A nanobody against a periplasmic heavy metal sensor

The binder covered a mostly helical face of a periplasmic heavy metal sensor from Flavobacteriaceae, where hydrophobic side chains lay among charged and polar ones. Nothing here was made or assayed, so all structures and binding effects are predictions.

Target sequence: MRIKGSTILLLGLLFAQVNFAQMADCTLGLGGKDTEVIIKVFHLNEEQKSQLDMWVAEYQLSSRLIQEEVDQLLESHPQKTPEDLEKLAVKYNTLKTKLFNISRAYDQELIALFDQRQYEVYLELCNEVNRKPMSKSANEH

Starting nanobody, numbered sequentially rather than by an antibody scheme: QVQLVESGGGLVQPGRSLRLSCAASGYISRIVIAAWYRQAPGKQRELVASIIGGDSIEYADSVKGRFTISRDNGKNTVYLQMNSLKPEDTAVYYCNVYFSPYWGQGTQVTVSS

Computed backbone of the complex, before any changes:
Amino acid sequence: MRIKGSTILLLGLLFAQVNFAQMADCTLGLGGKDTEVIIKVFHLNEEQKSQLDMWVAEYQLSSRLIQEEVDQLLESHPQKTPEDLEKLAVKYNTLKTKLFNISRAYDQELIALFDQRQYEVYLELCNEVNRKPMSKSANEH
Amino acid sequence: QVQLVESGGGLVQPGRSLRLSCAASGYISRIVIAAWYRQAPGKQRELVASIIGGDSIEYADSVKGRFTISRDNGKNTVYLQMNSLKPEDTAVYYCNVYFSPYWGQGTQVTVSS
């Protein structure tokens, strides 16, 4: 009965799941499905809510246009050769990095508006989900 | 909803410098994403430079090392410092905020002897 190979495979899978080089950023996903949750969880006041609404609109426009570029890239780029796929992957990763940077930039703006209690709630949530919190004062100086 | 007014263009000789400004107003409280595009006659509008958030700045290869994008949120203004200008830089320059569909009239830059 040969079970030793299955045990080795399971240990290898466990190592792969633990091999994160560093924690992911603790993003809020501003402009996604969770806007009302953000308002409730952080008890945003009316001025913060108004500012959030403006940034949600900006995020939705900027991310939609980049997503349209992704869709066009995937539809029109050659995909026949390994060289085609390598070039496509570079262009695709560039666009996905831009989407990530946009999302992170608006989350940073929101976190910068938090008062001390709101930021403490944010830190607790980041700890619960094992993610790296963004600094309240990380905005440009 | 956002209004953009570009300025600072002109006719200059090769090797000279210009500083473009872009005043943003209307539905905007703070510039988080800013970009400069340019369009030469008979060509498509191309991205020249962008800022996303505090630390993501990108330039087109053709302008790297010569152009610098910046912003001043105290004035809701975006800048493009253009050094070592070449005839190939001749275009109408447009600013943009948050990659919106709203465009100003642009400012003409002409580099010619």
């Amino acid at each position: 009965m040969r079970i030793k190979g299955s045990t080795i495979l399971l240990l290898g899978l466990l190592f792969a799941q633990v091999n994160f080089a560093q924690m992911a950023d603790c993003t809020l996903g501003l402009g996604g499905k969770d806007t009302e949750v953000i308002i409730k969880v952080f008890h945003l006041n009316e001025e913060q809510k108004s500012q959030l609404d403006m940034w949600v609109a900006e995020y939705q426009l900027s991310s939609r246009l980049i997503q349209e570029e992704v869709d066009q890239l995937l539809e029109s780029h050659p995909q026949k050769t390994p060289e085609d796929l390598e070039k496509l992957a570079v262009k695709y990763n560039t666009l996905k990095t831009k989407l990530f940077n946009i999302s992170r930039a608006y989350d940073q703006e929101l976190i910068a508006l938090f008062d001390q209690r709101q930021y403490e709630v944010y830190l607790e949530l980041c700890n619960e989900v094992n993610r790296k919190p963004m600094s309240k004062s990380a905005n440009e100086h | 909803q956002v209004q953009l007014v570009e300025s600072g263009g002109g006719l200059v000789q090769p090797g000279r410098s210009l500083r473009l400004s872009c005043a943003a107003s209307g539905y905007i409280s703070r510039i988080v994403i800013a970009a400069w595009y340019r369009q030469a006659p008979g060509k498509q509008r191309e991205l020249v430079a962008s800022i996303i958030g505090g630390d993501s700045i990108e330039y087109a290869d053709s302008v790297k090392g010569r152009f610098t994008i910046s912003r001043d949120n105290g004035k809701n203004t975006v800048y493009l410092q253009m050094n070592s200008l070449k005839p190939e830089d001749t275009a109408v320059y447009y600013c943009n905020v948050y990659f919106s569909p709203y465009w100003g009239q642009g400012t003409q830059v002409t580099v010619s002897s």

The binder's CDR1 reached the target's Gln51, Met54, Ala105, Tyr106, Glu109 and Glu140, and shared Ile102 with CDR2, which also met Lys98 and Asn101. CDR3 lay against the target's Glu58, Leu61 and Ser62. Each candidate below edited binder residues in the running best, initially this starting design.

1. Ser29Gly and Val32Pro changed a serine that hydrogen-bonded to the target's Gln51 and a valine packed against Ala105, Tyr106 and Glu109. So edited, the binder was predicted to bind far less strongly. No reliable pose emerged. Losing the hydroxyl or constraining the backbone with proline could each have unsettled CDR1.

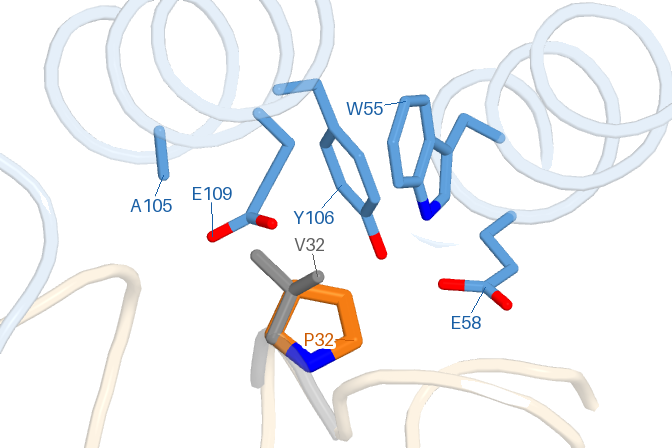
Val32Pro, laid onto the earlier pose near Ala105, Tyr106 and Glu109, with the old side chain gray, the new one orange and target residues blue. These views use one predicted model apiece and draw its polar contacts as dashes; a bond that most other predictions lack is treated as absent in the text.

2. Tyr98Asn replaced a CDR3 ring resting on the target's Glu58 and Leu61. This binder was expected to bind far less avidly than the running best. It had no dependable pose, perhaps because the small amide could not replace the ring's packing in this version of the loop.

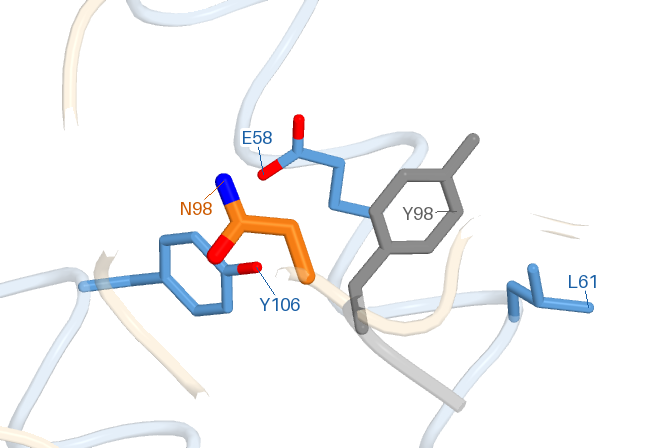
Tyr98Asn beside the target's Glu58, Leu61 and Tyr106.

3. Tyr98Asn was paired with Phe99Met, where phenylalanine had packed on the target's Ser62. The computed consequence for complex formation was a gain, and both edits were carried forward. Asn98 hydrogen-bonded to and packed against Glu58, Met99 reached Leu65 as well as Ser62, and the binder's Arg30 added packing on Glu109. Flexible methionine probably seated the loop so that asparagine became useful, although Phe99Met was never tried alone.

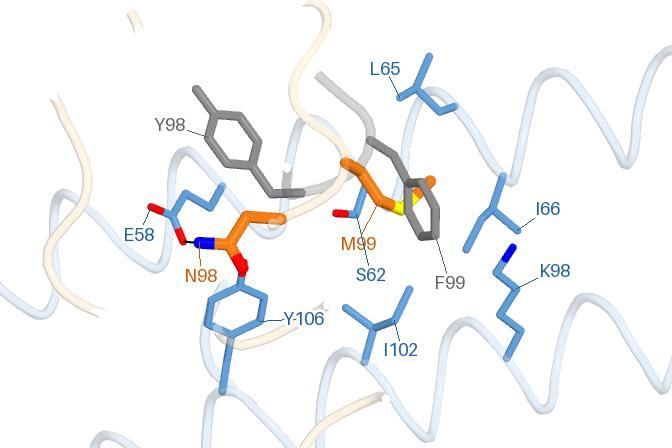
Phe99Met and Tyr98Asn with the target's Glu58, Ser62, Leu65 and Ile66.

4. Gly54Arg put a long side chain where CDR2 had only grazed the target's Asn139. With it, the binder ranked above the running best in predicted binding, and the edit was kept. Arg54 hydrogen-bonded to Gln108 and the backbone of Ser135 and Ser137, packed on Gln108 and Ala138, and bonded through its own backbone to His141. The binder's Ile57 also gained packing on His141. Arginine's reach and hydrogen-bond donors seemed to tie the target's C-terminal tail to the neighboring helix.

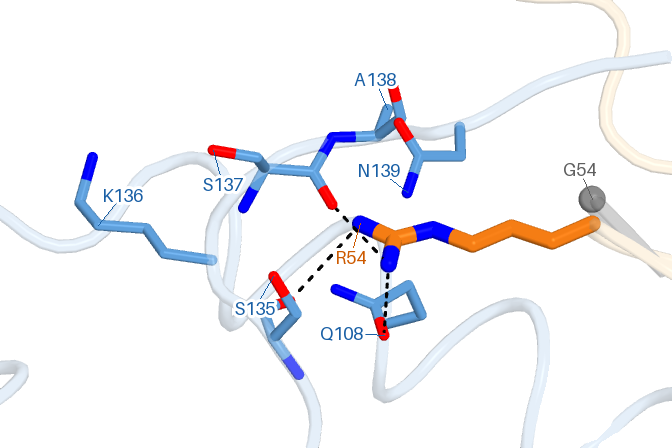
Gly54Arg with the target's Gln108 and Ser135 through Asn139.

5. Val32Ala trimmed the side chain lying on the target's Ala105, Tyr106 and Glu109. The edited binder was predicted to bind far less strongly, and it lacked a convincing pose. Valine's branched methyl groups probably filled space that alanine left empty.

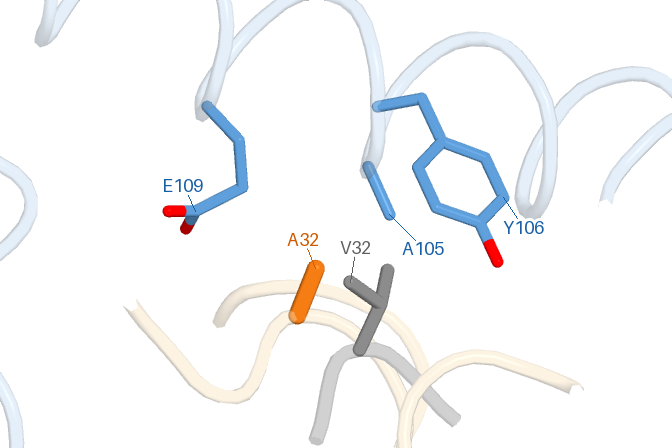
Val32Ala beside the target's Ala105, Tyr106 and Glu109.

6. Asp55Thr changed a CDR2 residue in only light contact with the target's Arg104 and His141. The expectation was much less avid binding than the running best. Thr55 made no persistent contact, and the binder's Arg54 lost its bond to the Ser135 backbone while gaining packing on Glu140. The negative charge near Arg104 may have mattered more than the light contact suggested.

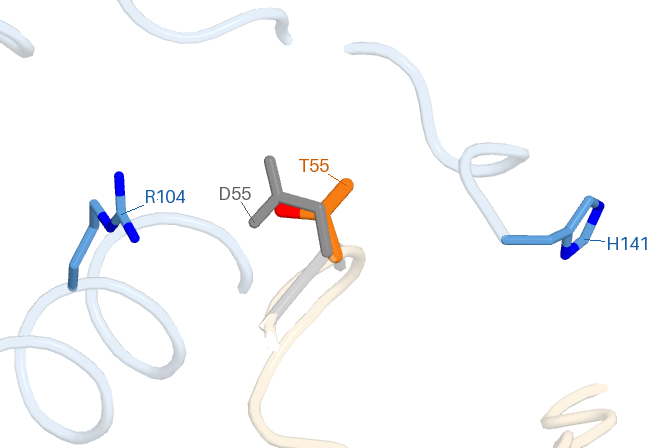
Asp55Thr near the target's Arg104 and His141.

7. Arg54Thr and Ser56Lys replaced the arginine holding the target's tail and a serine hydrogen-bonded to its Asn101. The modelled effect on complex formation was a large loss. The binder adopted another pose, with Lys56 at the target's Glu75 and Gln79 and Thr54 lacking a steady partner. Losing the arginine was a plausible cause, but lysine may have contributed.

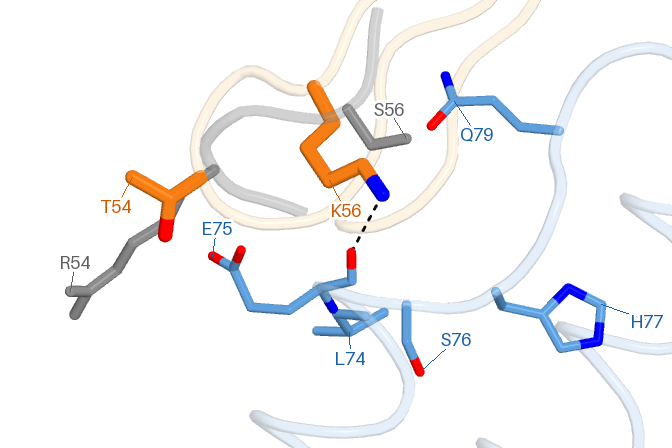
Arg54Thr and Ser56Lys near the target's Glu75 and Gln79, with the old binder laid onto the new pose.

8. Val32Ile and Met99Leu altered the valine on the target's Ala105, Tyr106 and Glu109 and the methionine now spanning Ser62, Leu65 and Ile66. With these, the binder likely ranked far below the running best. Ile32 added Trp55 to its contacts, but Leu99 retained only Ser62. The binder's Ile52 lost Lys98, and Arg54 lost Ser135. Leucine's shorter reach, crowding by isoleucine, or both could have been responsible.

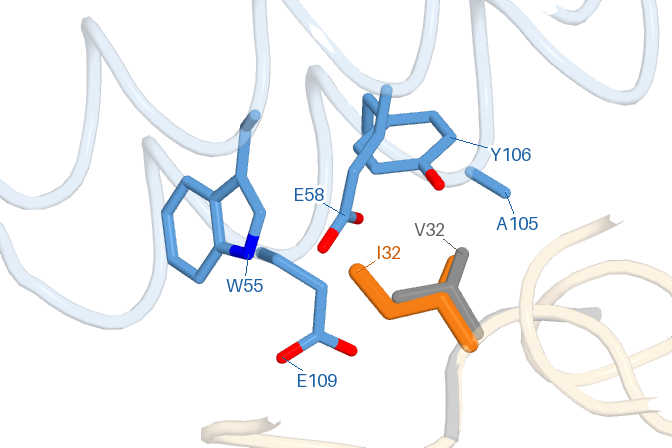
Val32Ile among the target's Trp55, Ala105, Tyr106 and Glu109.

9. Arg54Pro removed the side chain linking the target's Gln108 to its tail. This edit was predicted to make the binder bind less strongly. Pro54 merely packed on Asn139. Proline has no hydrogen-bond donor, which probably explained why it could not stand in for arginine.

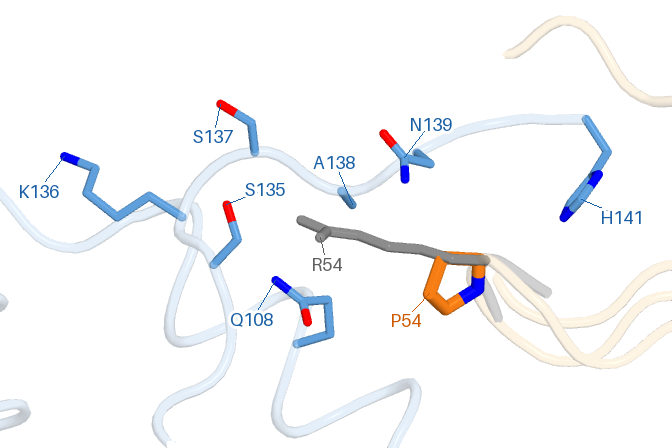
Arg54Pro with the target's Gln108, Ser135, Ser137 and Asn139.

10. Ser100Leu changed a CDR3 residue with no regular target contact. The resulting binder was expected to bind more avidly than the running best, and the edit was carried forward. Leu100 only brushed the target's Glu58 and Leu61. It may have added a little hydrophobic cover or steadied the loop, but the contacts did not really explain the gain.

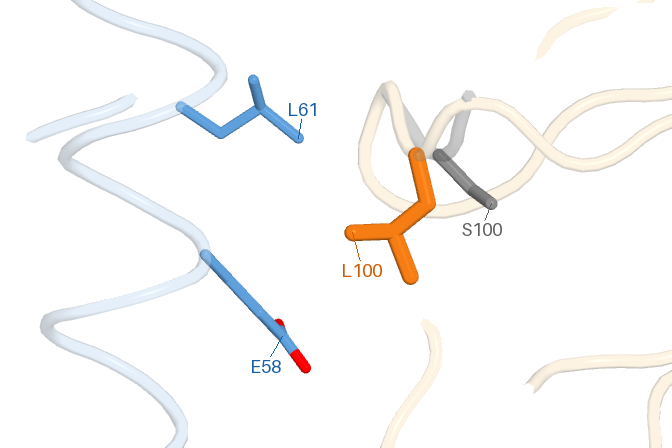
Ser100Leu near the target's Glu58 and Leu61.

11. Ser56Thr added a methyl group to the serine that hydrogen-bonded to the target's Asn101. The computed consequence for complex formation was essentially no difference, so serine stayed. Thr56 scarcely touched Asn101, suggesting that this hydrogen bond contributed little.

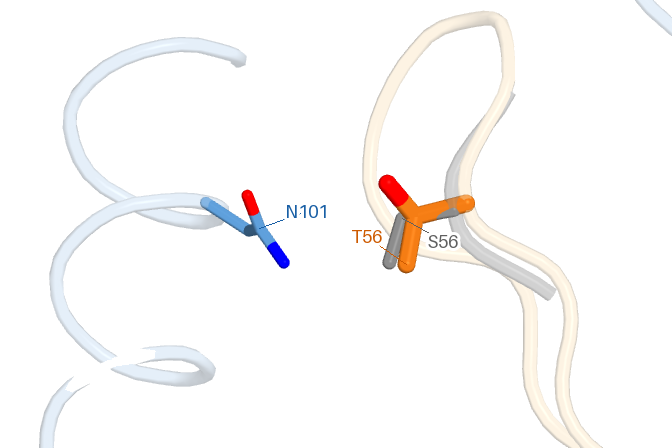
Ser56Thr beside the target's Asn101.

12. Ile52Ala shortened a CDR2 side chain packed against the target's Lys98, Asn101 and Ile102. With it, the binder fell far below the running best in predicted binding. Ala52 just grazed Ala105. The binder's Ile33, Arg54 and Met99 picked up contacts, while Arg30, Ser56 and Asn98 lost some. This spread of changes suggested that isoleucine's bulk had positioned the whole interface.

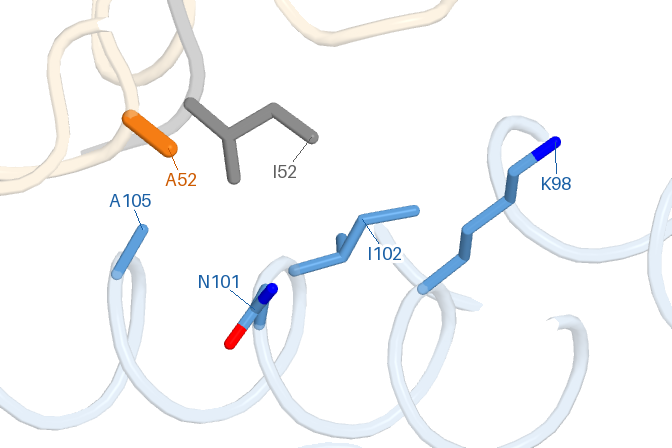
Ile52Ala with the target's Lys98, Asn101, Ile102 and Ala105.

13. Ile57Thr and Met99Gln put polar groups where isoleucine had packed on the target's His141 and methionine on Ser62, Leu65 and Ile66. So edited, the binder was predicted to bind less strongly. Thr57 lost its contact, while Gln99 hydrogen-bonded to Ser62 and kept Leu65 but not Ile66. The binder's Arg30 lost its Glu140 salt bridge, and Arg54 lost its Gln108 packing and Ser135 bond. The new hydrogen bond apparently could not repay these losses, though neither edit could be blamed alone.

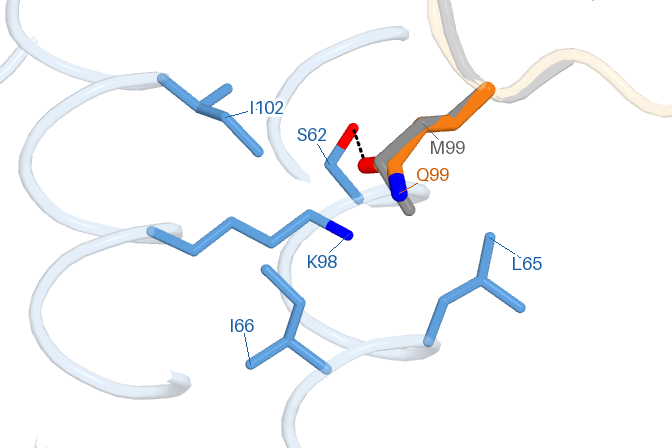
Met99Gln with the target's Ser62, Leu65 and Ile66.

14. Gly53Trp and Asn98Tyr enlarged a glycine that barely met the target's Ala105 and restored tyrosine where asparagine had bonded to Glu58. This binder was expected to bind far less avidly than the running best. No trustworthy pose was found. Tryptophan may have lacked room against the helix, but the returning tyrosine's part could not be separated.

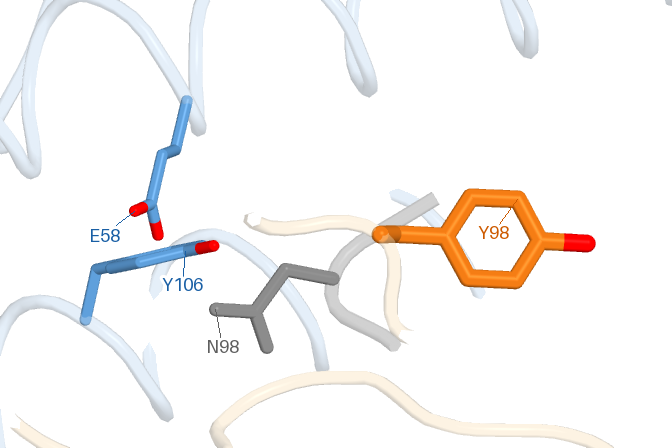
Asn98Tyr near the target's Glu58 and Tyr106, with the variant laid onto the earlier pose.

15. Asp55Leu replaced an aspartate that, in the running best, now formed a salt bridge with the target's Arg104. The modelled result for complex formation was a loss. Leu55 found no lasting partner, and the binder's Arg30 lost its packing on Glu109. Together with the threonine result, this pointed to a preference for negative charge here.

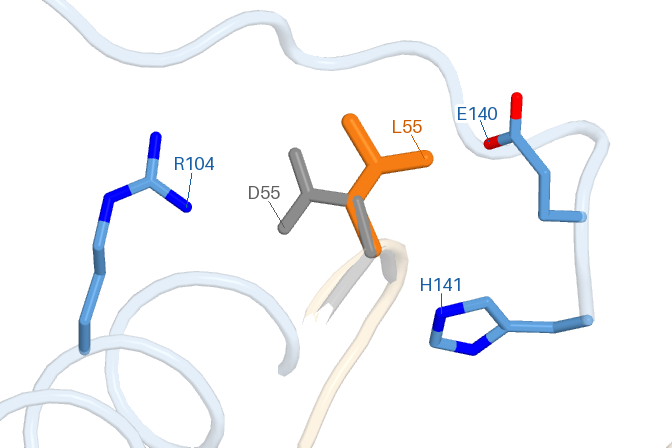
Asp55Leu near the target's Arg104, Glu140 and His141.

16. Tyr27Arg and Val32Ala changed the ring on the target's Met54 and the valine on Ala105, Tyr106 and Glu109. With both, the binder likely ranked far below the running best. Arg27 hardly touched Glu58, and Ala32 no longer reached Glu109. The binder's Ile52 lost Lys98 and Ile102, and Ser56 lost Asn101, although Arg54 and Met99 gained contacts. Since Val32Ala had been very costly alone, the arginine's share remained uncertain.

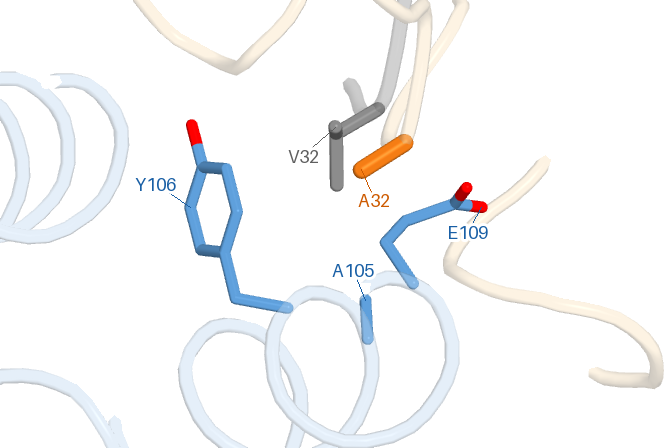
Val32Ala with the target's Ala105, Tyr106 and Glu109.

17. Ser29His and Arg30Glu replaced a serine hydrogen-bonded to the target's Gln51 and Trp55 and an arginine salt-bridged to Glu109 and Glu140. These edits were predicted to make binding far weaker. The pose changed, and neither new residue held a steady contact. Glutamate was probably repelled by the acidic pair, though histidine's bulk may also have interfered.

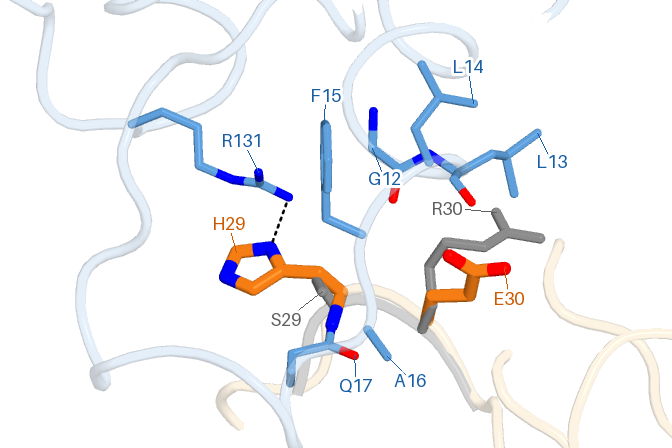
Ser29His and Arg30Glu near the target's Gly12 through Gln17 and Arg131, with the old binder laid onto the new pose.

The best design overall was candidate 10, carrying Gly54Arg, Tyr98Asn, Phe99Met and Ser100Leu. It was predicted to bind far better than the start, with a confidently modelled interface that also included framework hydrogen bonds from its Arg71 backbone to the target's His141 and from its Asn73 to Glu140.

Its sequence: QVQLVESGGGLVQPGRSLRLSCAASGYISRIVIAAWYRQAPGKQRELVASIIGRDSIEYADSVKGRFTISRDNGKNTVYLQMNSLKPEDTAVYYCNVNMLPYWGQGTQVTVSS

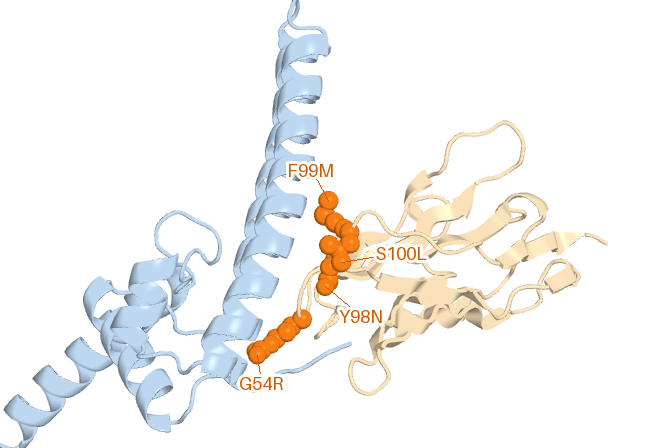
The whole final complex, with the target pale blue, the binder pale orange and side chains that differ from the start as orange spheres.

Against this target, the predictions favored close hydrophobic packing on the helices: binder Val32 on the target's Ala105 and Tyr106, and binder Ile52 on Lys98, Asn101 and Ile102. In CDR3 they favored Asn98 at the target's Glu58 when accompanied by flexible Met99 across Ser62, Leu65 and Ile66, with leucine preferred to serine at binder position 100.

They also favored polar complementarity: binder Arg54 between the target's Gln108 and its tail, Asp55 facing Arg104 and, on less direct evidence, Arg30 facing Glu109 and Glu140. Binder position 56 accepted serine or threonine. The predictions argued against shrinking binder residues 32 or 52, replacing the arginine at 54 or neutralizing 55. Bulk at 53, acid at 30 and leucine or glutamine at 99 also looked unfavorable, but were seen only alongside other edits.